Mutating a helical minibinder against a DUF1090 protein

The surface in question belonged to a DUF1090 domain-containing protein from Gammaproteobacteria and was mostly helical. It took in a leucine-rich helix at the N-terminus, the short loop after it, a polar helix bearing a tyrosine, and a highly charged stretch near the C-terminus.

Target sequence: MKLRHSLLIFSSLLIPFTAVNADNLKGCAAKKQNIENQIQYAKQAGNTHRVQGLERALQKTNTYCNDESLNKDRLEKVSEKERKVQKRQQELNEAKSKNDSKKIEKKQKKLAEAKAELNEAKLELKR

The binder began as a 63-residue, three-helix design that could not be placed on the target with confidence.

Starting binder: MSPEEKREMRIAVVEFLVEAEESGKGYSEQQLLAMFAQMLDEAGMSPDDKVEAIDIFFDVMSN

The two are predicted to dock like this:
């Protein structure tokens, strides 16, 4: 992965002068804006098939997205990912108890993946 | 990118977003996209890999 070391140290601070004003969008409004941003990007790339799919997704979001149900679904997802992290931790502990070095390495990677999924779900709550 | 490289990229996207959130700056999605794209350019990503990485960025943000 080419991004791990040098790109994570606040080089993002060099861009703020070119950015538009930040919106306070959250929940369904943020989901709509995200789809609109994807449409803009797909149009710039000339991907007309993807634009058509995104326009259908935008229409569904405009019709069906509900902030209360969205928040409920996001909280349930966090709980699910927390349970998955606990399961991966248990599997790692079991591999360690058997001194199986190959399984320990495998379970460490699975645990890291589950933690990343949990972090992603927690970020969703703030959007 | 290979399936494994895509999984590693998704982890990197999440880490970037966590750091951006912890900064307290309140970046918009368009600002975050611009910052992420610049990081990909500085890493020397091929055009095809950059497209895939930006697709992953949007997938993470779409949830």
């Amino acid at each position: 992965m080419k991004l791990r070391h040098s790109l994570l140290i606040f080089s993002s601070l060099l861009i703020p002068f070119t950015a538009v004003n930040a919106d306070n969008l959250k929940g369904c409004a943020a989901k709509k804006q995200n789809i609109e941003n994807q449409i803009q990007y797909a149009k710039q790339a000339g991907n007309t098939h993807r634009v058509q799919g995104l326009e259908r997704a935008l229409q569904k979001t405009n019709t069906y997205c509900n902030d209360e149900s969205l928040n409920k679904d996001r909280l349930e997802k966090v709980s699910e990912k927390e349970r998955k992290v606990q399961k991966r931790q248990q599997e790692l502990n079991e591999a360690k108890s058997k001194n199986d070095s190959k399984k320990i390495e495998k379970k460490q990677k699975k645990l890291a993946e589950a933690k990343a999924e949990l972090n992603e779900a927690k970020l969703e709550l703030k959007r | 990118m290979s399936p494994e490289e895509k999984r590693e990229m998704r982890i990197a996207v999440v880490e970037f977003l966590v750091e951006a959130e912890e900064s307290g700056k309140g970046y918009s999605e368009q600002q975050l996209l611009a910052m992420f794209a610049q990081m990909l350019d500085e890493a020397g990503m091929s055009p095809d890999d950059k497209v895939e990485a930006i697709d992953i960025f949007f997938d993470v943000m779409s949830n």

Every structure and verdict here came from computation, and no affinity was measured. Each round mutated the baseline, meaning the best design up to that point, and was judged against it.

1. Put simply, L17D/Q30A was predicted to make the binder stick less tightly. Neither design had a reliable pose, so contacts offered no explanation. Chemically, the pair put a charge in place of a leucine in the binder's helix 1 and removed an amide from helix 2. The baseline stood.

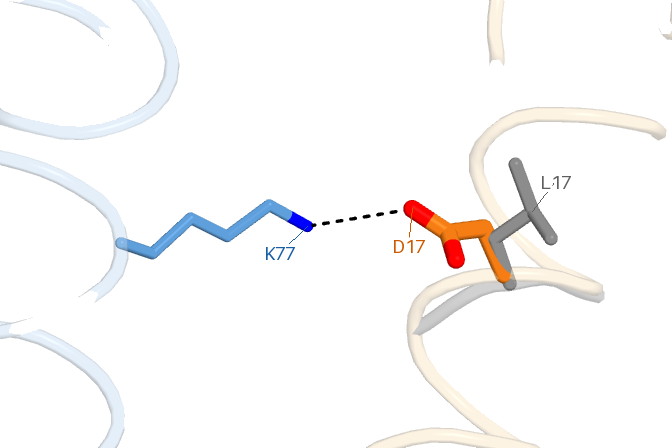
L17D near target K77, with the old binder laid onto the new pose; in close-ups the old side chain is gray, the new one orange and target residues blue. Throughout, dashed lines are the polar contacts of just the one model drawn; the text goes by what most predictions agree on, which may be fewer bonds.

2. L17I/A43V was likely a wash. Both mutations, in helices 1 and 2, kept their positions hydrophobic while adding a branch next to the backbone. The binder's placement remained uncertain, and neither was kept.

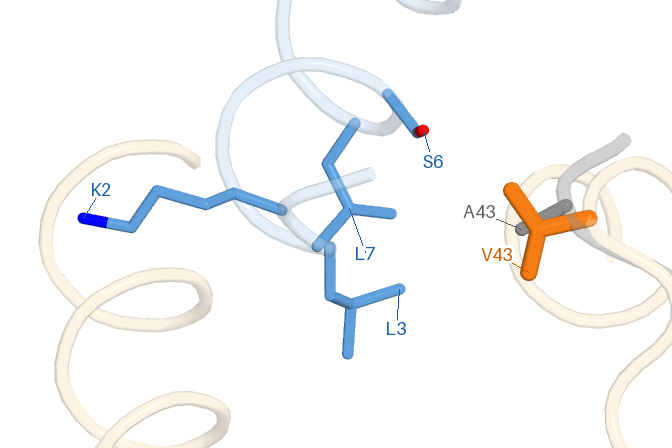
A43V with target K2, L3, S6 and L7.

3. L17P/F58V weakened predicted binding. Proline tends to break a helix, so it may have disturbed helix 1, while valine removed an aromatic ring from helix 3. With no trustworthy pose, the two effects could not be separated, and the pair was dropped.

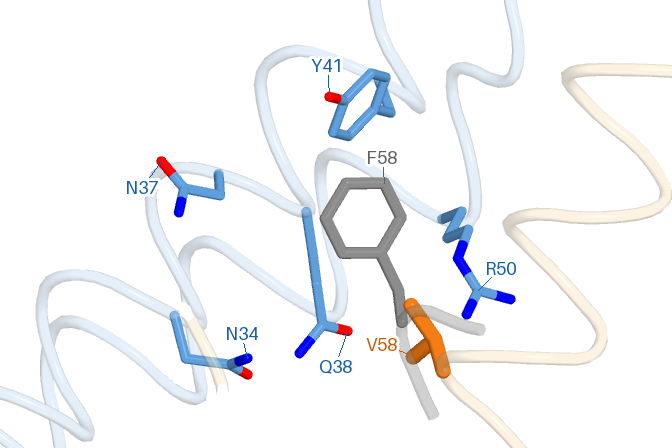
F58V with target N34, N37, Q38, Y41 and R50.

4. Introduced into helix 1, M9I/V18K left the computed affinity about where it was. One hydrophobic residue replaced another and a valine became a charged lysine, but the binder still had no settled position. The starting design remained the baseline.

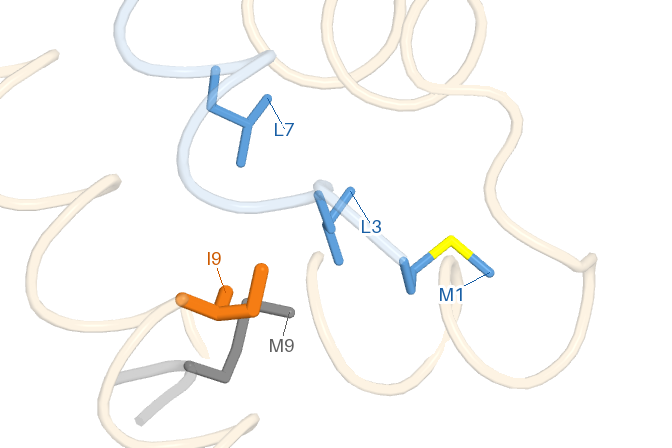
M9I with target M1, L3 and L7.

5. The modelled outcome of R10M/E15R was a loss of binding. The pair removed a positive charge from helix 1 and reversed a negative one farther along. Again there were no dependable contacts to interpret, and both mutations were discarded.

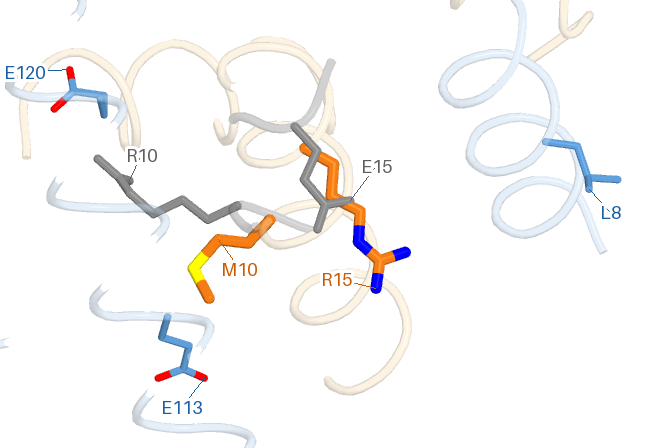
R10M/E15R with target L8, E113 and E120.

6. Put simply, Q31W/V51E was expected to make the binder stick more tightly, and a credible pose emerged. The new tryptophan in helix 2 lay against the target's L14, a natural partner for a large nonpolar ring. The glutamate in helix 3 had no consistent partner on the target. That made the tryptophan the more obvious contributor, though neither was tested alone. Both entered the baseline.

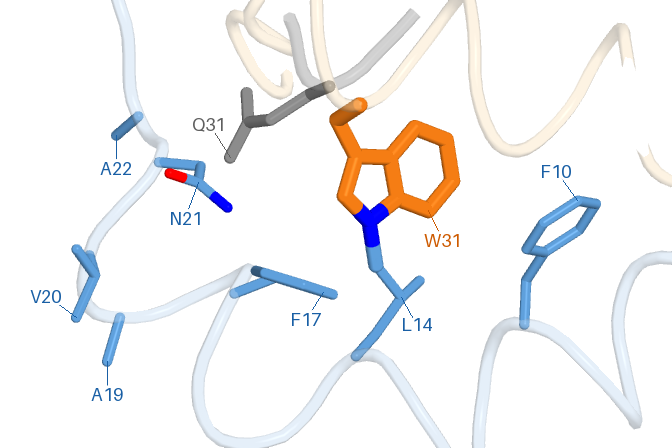
Q31W with target F10, L14, F17 and the loop around N21.

7. S28T/S62G was likely an improvement. In the binder's first loop, S28 had grazed the target's N21 and D23, whereas threonine grazed V20. At the end of helix 3, glycine kept the backbone hydrogen bond that serine had made to the target's K31. The clearer changes lay elsewhere: the binder's Q30 gained a hydrogen bond to target Q40, and its F58 a backbone hydrogen bond to target N34, while its M35 left target F10. The pair may have let the binder settle closer to the polar helix, and it was carried forward.

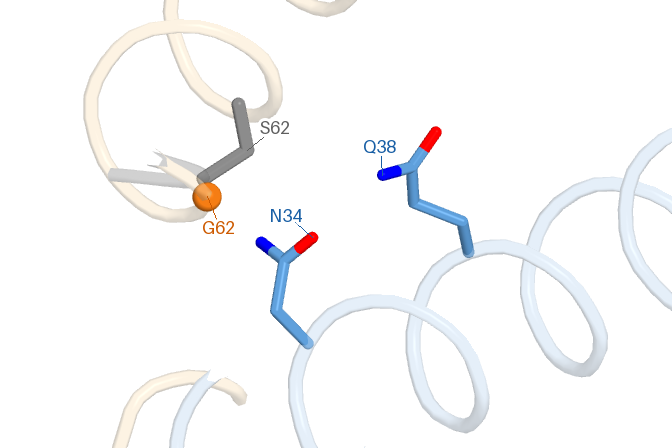
S62G with target N34 and Q38.

8. M9I/G62N sharply weakened predicted binding. Locally little changed, since residue 9 still lay against the target's L3 and residue 62 still bonded through its backbone to K31. However, the binder's Q30 lost its hydrogen bonds to target N37 and Q40, and its F58 lost the bond to N34. New contacts from binder M35, M39 and L40 to the target's N-terminal helix did not compensate. Perhaps position 62 had little room for a side chain, as the previous round had also hinted. The baseline was retained.

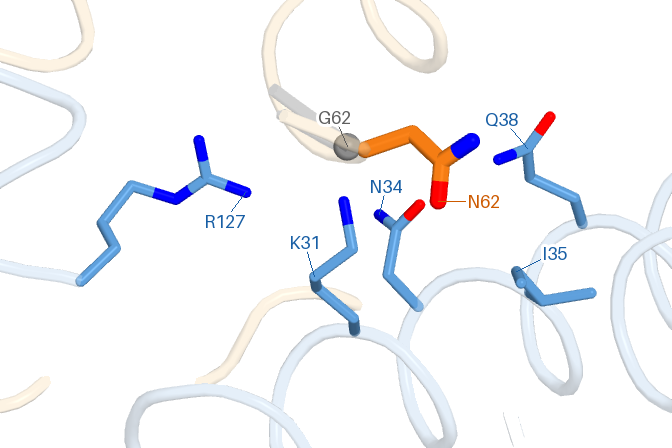
G62N with target K31, N34, I35, Q38 and R127.

9. Introduced into the binder, L33D/F58V severely compromised the computed affinity, and the pose became unreliable. L33 in helix 2 had rested against the target's Y41, and F58 in helix 3 against N37, Q38 and Y41. A charged aspartate and a short valine probably removed much of the nonpolar cover around that tyrosine. The pair was rejected.

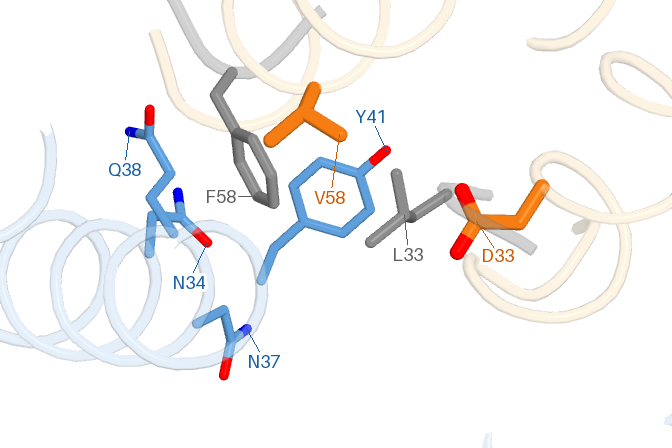
L33D/F58V with target N34, N37, Q38 and Y41.

10. The predicted outcome of V14Q/I54E was a large loss of binding, with no dependable pose remaining. The binder's V14 had sat against N119 and E120 on the target's C-terminal helix, and its I54 against Y41. Two separate patches thus traded a compact hydrophobic side chain for a polar one, and either might have been responsible. Neither mutation was kept.

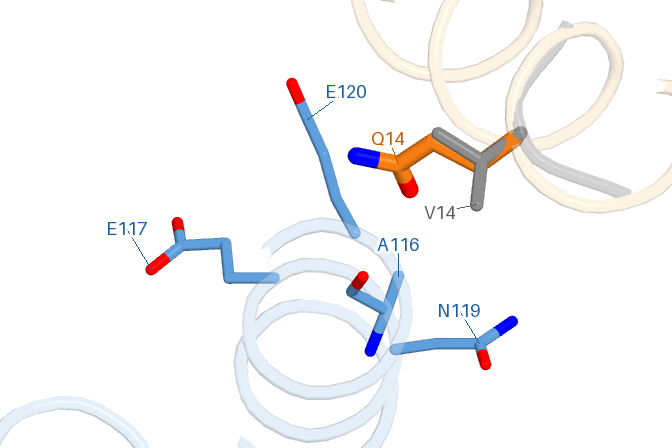
V14Q with target A116, E117, N119 and E120, the variant laid onto the earlier design's pose.

11. Put simply, E15Q/N63E was predicted to make the binder stick far less tightly. E15 in helix 1 had only brushed the target's R4, and glutamine lay against L8 instead. The binder's terminal N63 had rested on target E124. Glutamate there gained a backbone hydrogen bond to R74, but pressed its negative charge against the target's E120 and E124. Repulsion seemed the likeliest cause, although residue 15 had also lost a charge suited to R4. The baseline stayed.

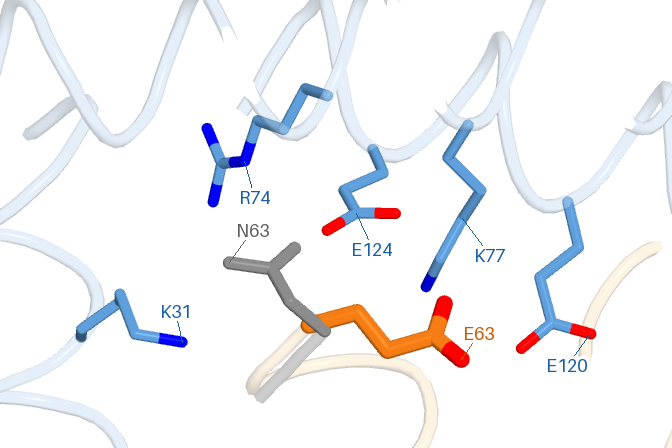
N63E with target K31, R74, K77, E120 and E124.

12. F58Y/V60T was likely a major setback, and the binder could no longer be placed reliably. Both mutations made helix 3 more polar by introducing a hydroxyl. V60 had hardly reached the target's E120, whereas F58 had fitted against N37, Q38 and Y41. I suspected that the extra hydroxyl did not suit that site, though threonine could also have unsettled the helix. Both were dropped.

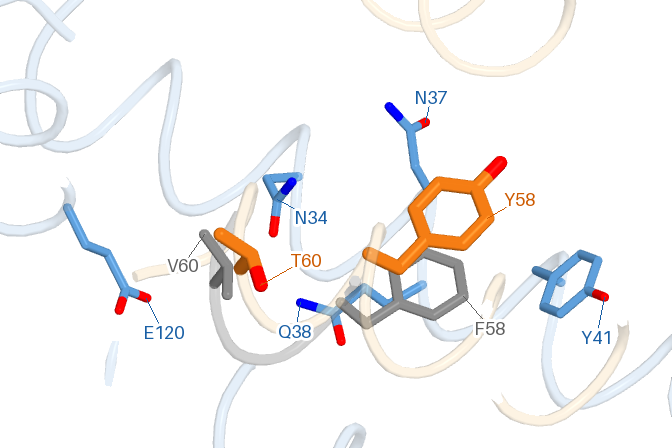
F58Y/V60T with target N34, N37, Q38, Y41 and E120.

13. E4I/E8H had no appreciable effect on predicted binding. Near the start of helix 1, isoleucine gave up the salt bridge from E4 to the target's K109, while position 8 had no lasting target contact as either residue. The bridge seemed dispensable, as exposed ion pairs often are. The pair was not adopted.

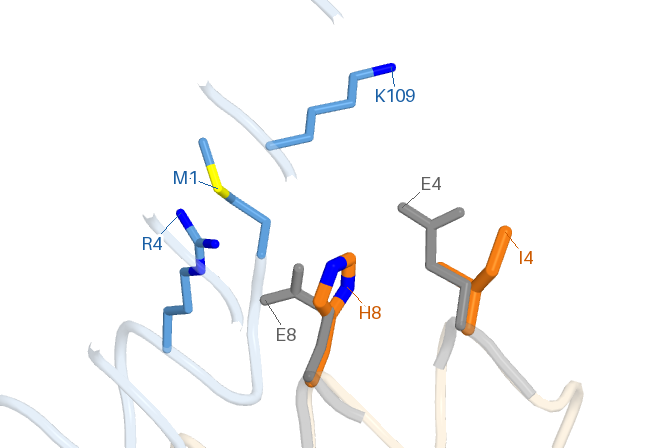
E4I/E8H with target M1, R4 and K109.

14. Introduced into the binder, A12L/D55L greatly improved the computed affinity. A12 in helix 1 had made no stable target contact, but leucine reached the target's R4 and L8, where the arginine's aliphatic stem and the leucine offered nonpolar surface. Residue 55 in helix 3 only skimmed target R50, before and after. Elsewhere, binder E15 formed a salt bridge with target R4, V18 met target L123, and T28 made a backbone-to-backbone hydrogen bond with target N21, while L33 left target Y41. The contacts pointed to L12 filling a gap, without excluding a contribution from L55. Both joined the baseline.

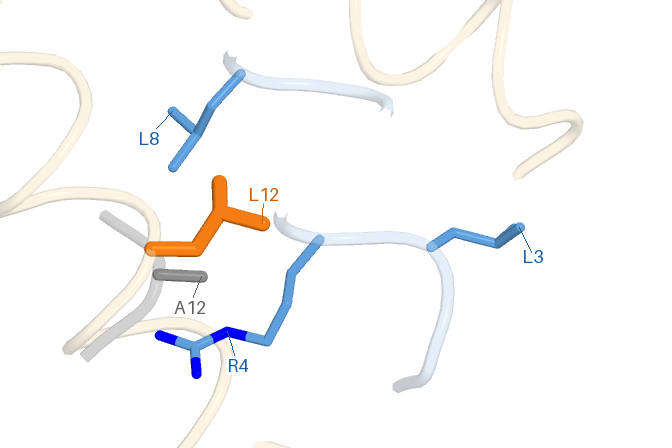
A12L with target L3, R4 and L8.

15. The modelled outcome of E29D/M39R, both in helix 2, was a loss of binding. E29 had hydrogen-bonded to the target's N34 and N37, and the shorter aspartate traded these for a salt bridge with R127. M39 had lain against target L7 and S11, while arginine met L7 and F10, bringing charge onto a greasy surface. The binder's T28 and F58 also lost their backbone hydrogen bonds, and its Q30 no longer rested against target N37. The new ion pair apparently could not repay these losses, and the baseline held.

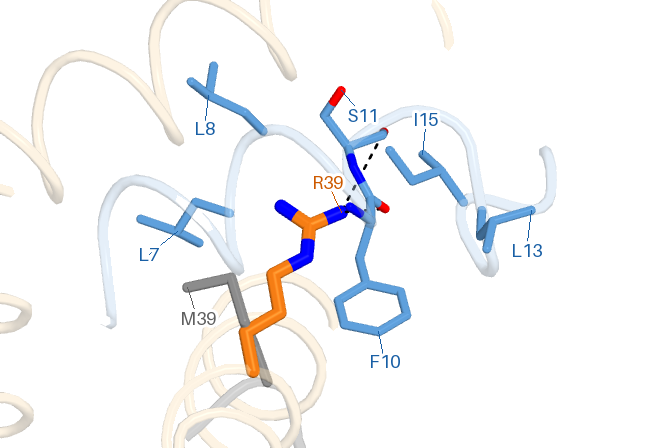
M39R with target L7, L8, F10, S11, L13 and I15.

16. Put simply, E51D/N63D was expected to make the binder stick much less tightly. By now the binder's E51 both hydrogen-bonded to and leaned on the target's Y41, and aspartate kept only the bond. N63 had hydrogen-bonded to target E124 and, through the backbone, to R74. Aspartate lost those bonds and put a negative charge beside the target's E120 and E124. The echo of round 11 suggested that an acid was unwelcome here, and the pair was set aside.

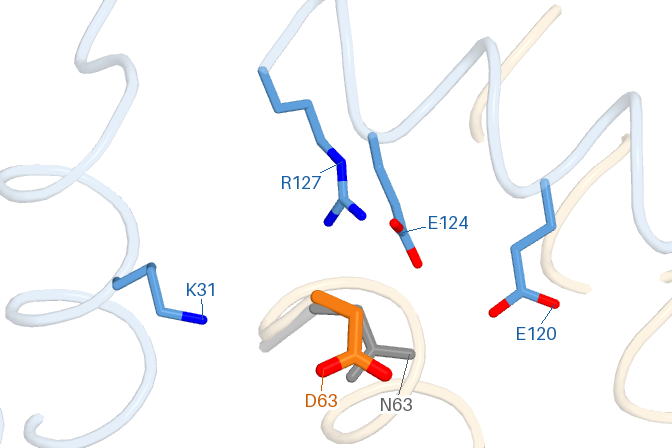
N63D with target K31, E120, E124 and R127.

17. G26Q/N63Y was likely a serious setback, leaving no convincing pose. G26, in the binder's first loop, had made a backbone-to-backbone hydrogen bond with the target's D23, possibly in a conformation that glycine adopts most easily. Tyrosine replaced the small amide that had bonded to target E124 with a bulky ring. Either could have done the damage, and neither was kept.

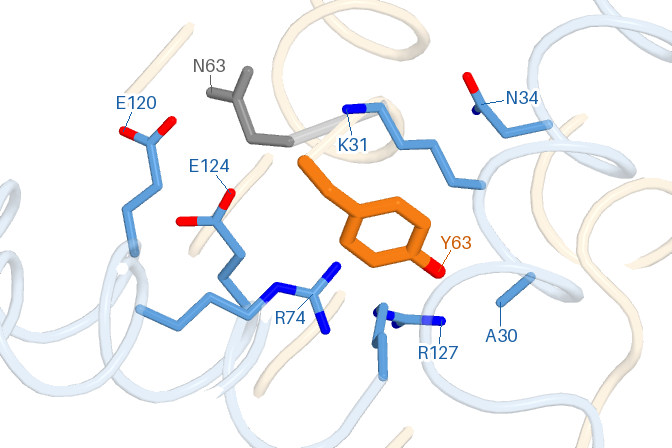
N63Y with target A30, K31, N34, R74, E120, E124 and R127.

18. V14A/E15R greatly weakened predicted binding. Alanine lost the valine's contact with the target's N119 and E120, and arginine lost the glutamate's salt bridge to R4, leaving neither position engaged. The binder's T28 also lost its backbone bond to target N21. Helix 1 had probably loosened its hold on both terminal helices of the target, so the baseline was unchanged.

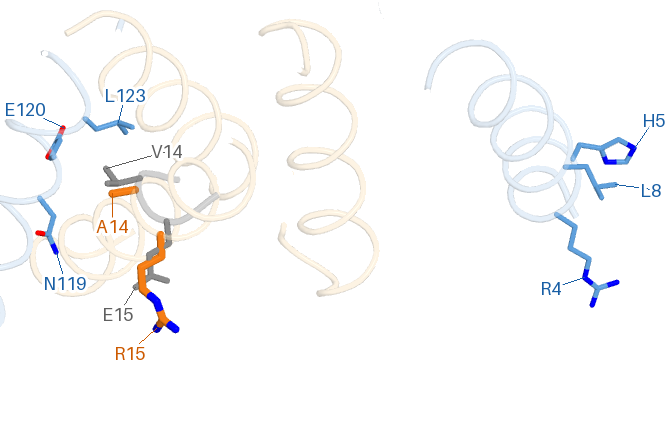
V14A/E15R with target R4, H5, L8, N119, E120 and L123.

19. Introduced into the binder, R7N/F58I badly compromised the computed affinity and left the pose uncertain. R7 in helix 1 had made only glancing contact with the target's E113, so suspicion fell on position 58. Isoleucine kept the hydrophobicity but lacked the flat ring that had spanned target N37, Q38 and Y41. Every replacement of F58 had fared worse, though always alongside another mutation. This pair was also discarded.

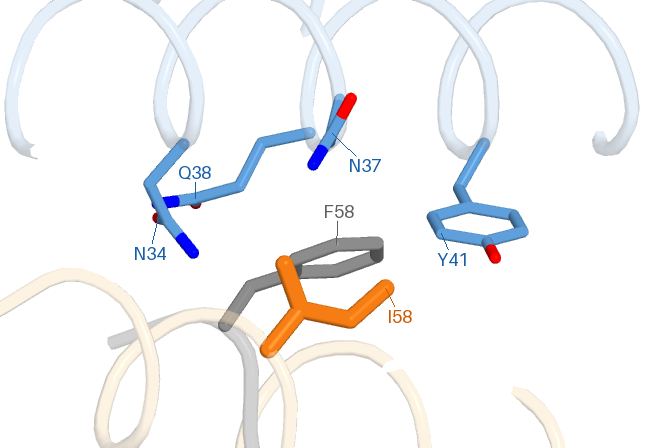
F58I with target N34, N37, Q38 and Y41.

The best design was the one from round 14, carrying A12L/S28T/Q31W/V51E/D55L/S62G. It had a confidently modelled interface and was predicted to bind far better than the start.

Final binder: MSPEEKREMRILVVEFLVEAEESGKGYTEQWLLAMFAQMLDEAGMSPDDKEEAILIFFDVMGN

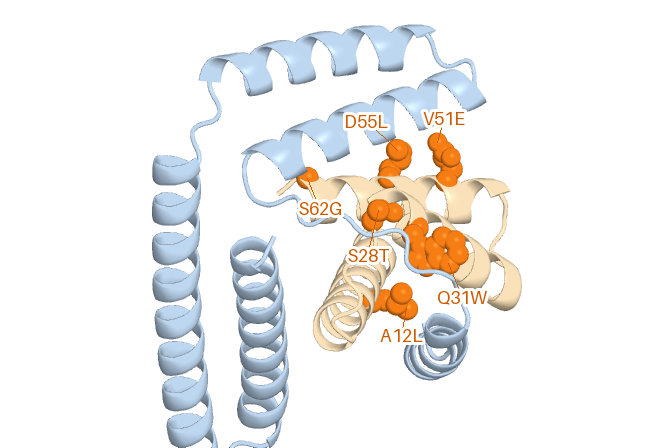
The final complex, with the target pale blue, the binder pale orange and side chains that differ from the start as orange spheres.

Because mutations came in pairs, what this target wanted at any single position remained an inference. Along the polar helix, the predictions favored nonpolar cover for the target's Y41 from binder F58 and I54, with phenylalanine preferred to valine, isoleucine or tyrosine at 58. Around them, they favored long hydrogen-bonding side chains: binder E51 to target Y41, E29 to N34 and N37, and Q30 to N37 and Q40.

On the target's N-terminal helix, the models favored hydrophobic binder residues, L12 against R4 and L8 and M39 against L7 and S11, with an acid at 15 to pair with R4. The target's C-terminal helix was met by binder V14 at N119 and E120, by I11, L17 and V18 at A116 and L123, and by a salt bridge from R10 to E120. Binder W31 arrived with the first credible pose but was not among the final contacts.

At the edges, the predictions favored the binder's G26 and T28 for backbone pairing with the target's D23 and N21, glycine at 62, and a small neutral amide at 63. They argued against acids at 63 near the target's E120 and E124, shorter acids at 29 and 51, arginine at 15 or 39, and making positions 14, 54 or 58 smaller or more polar.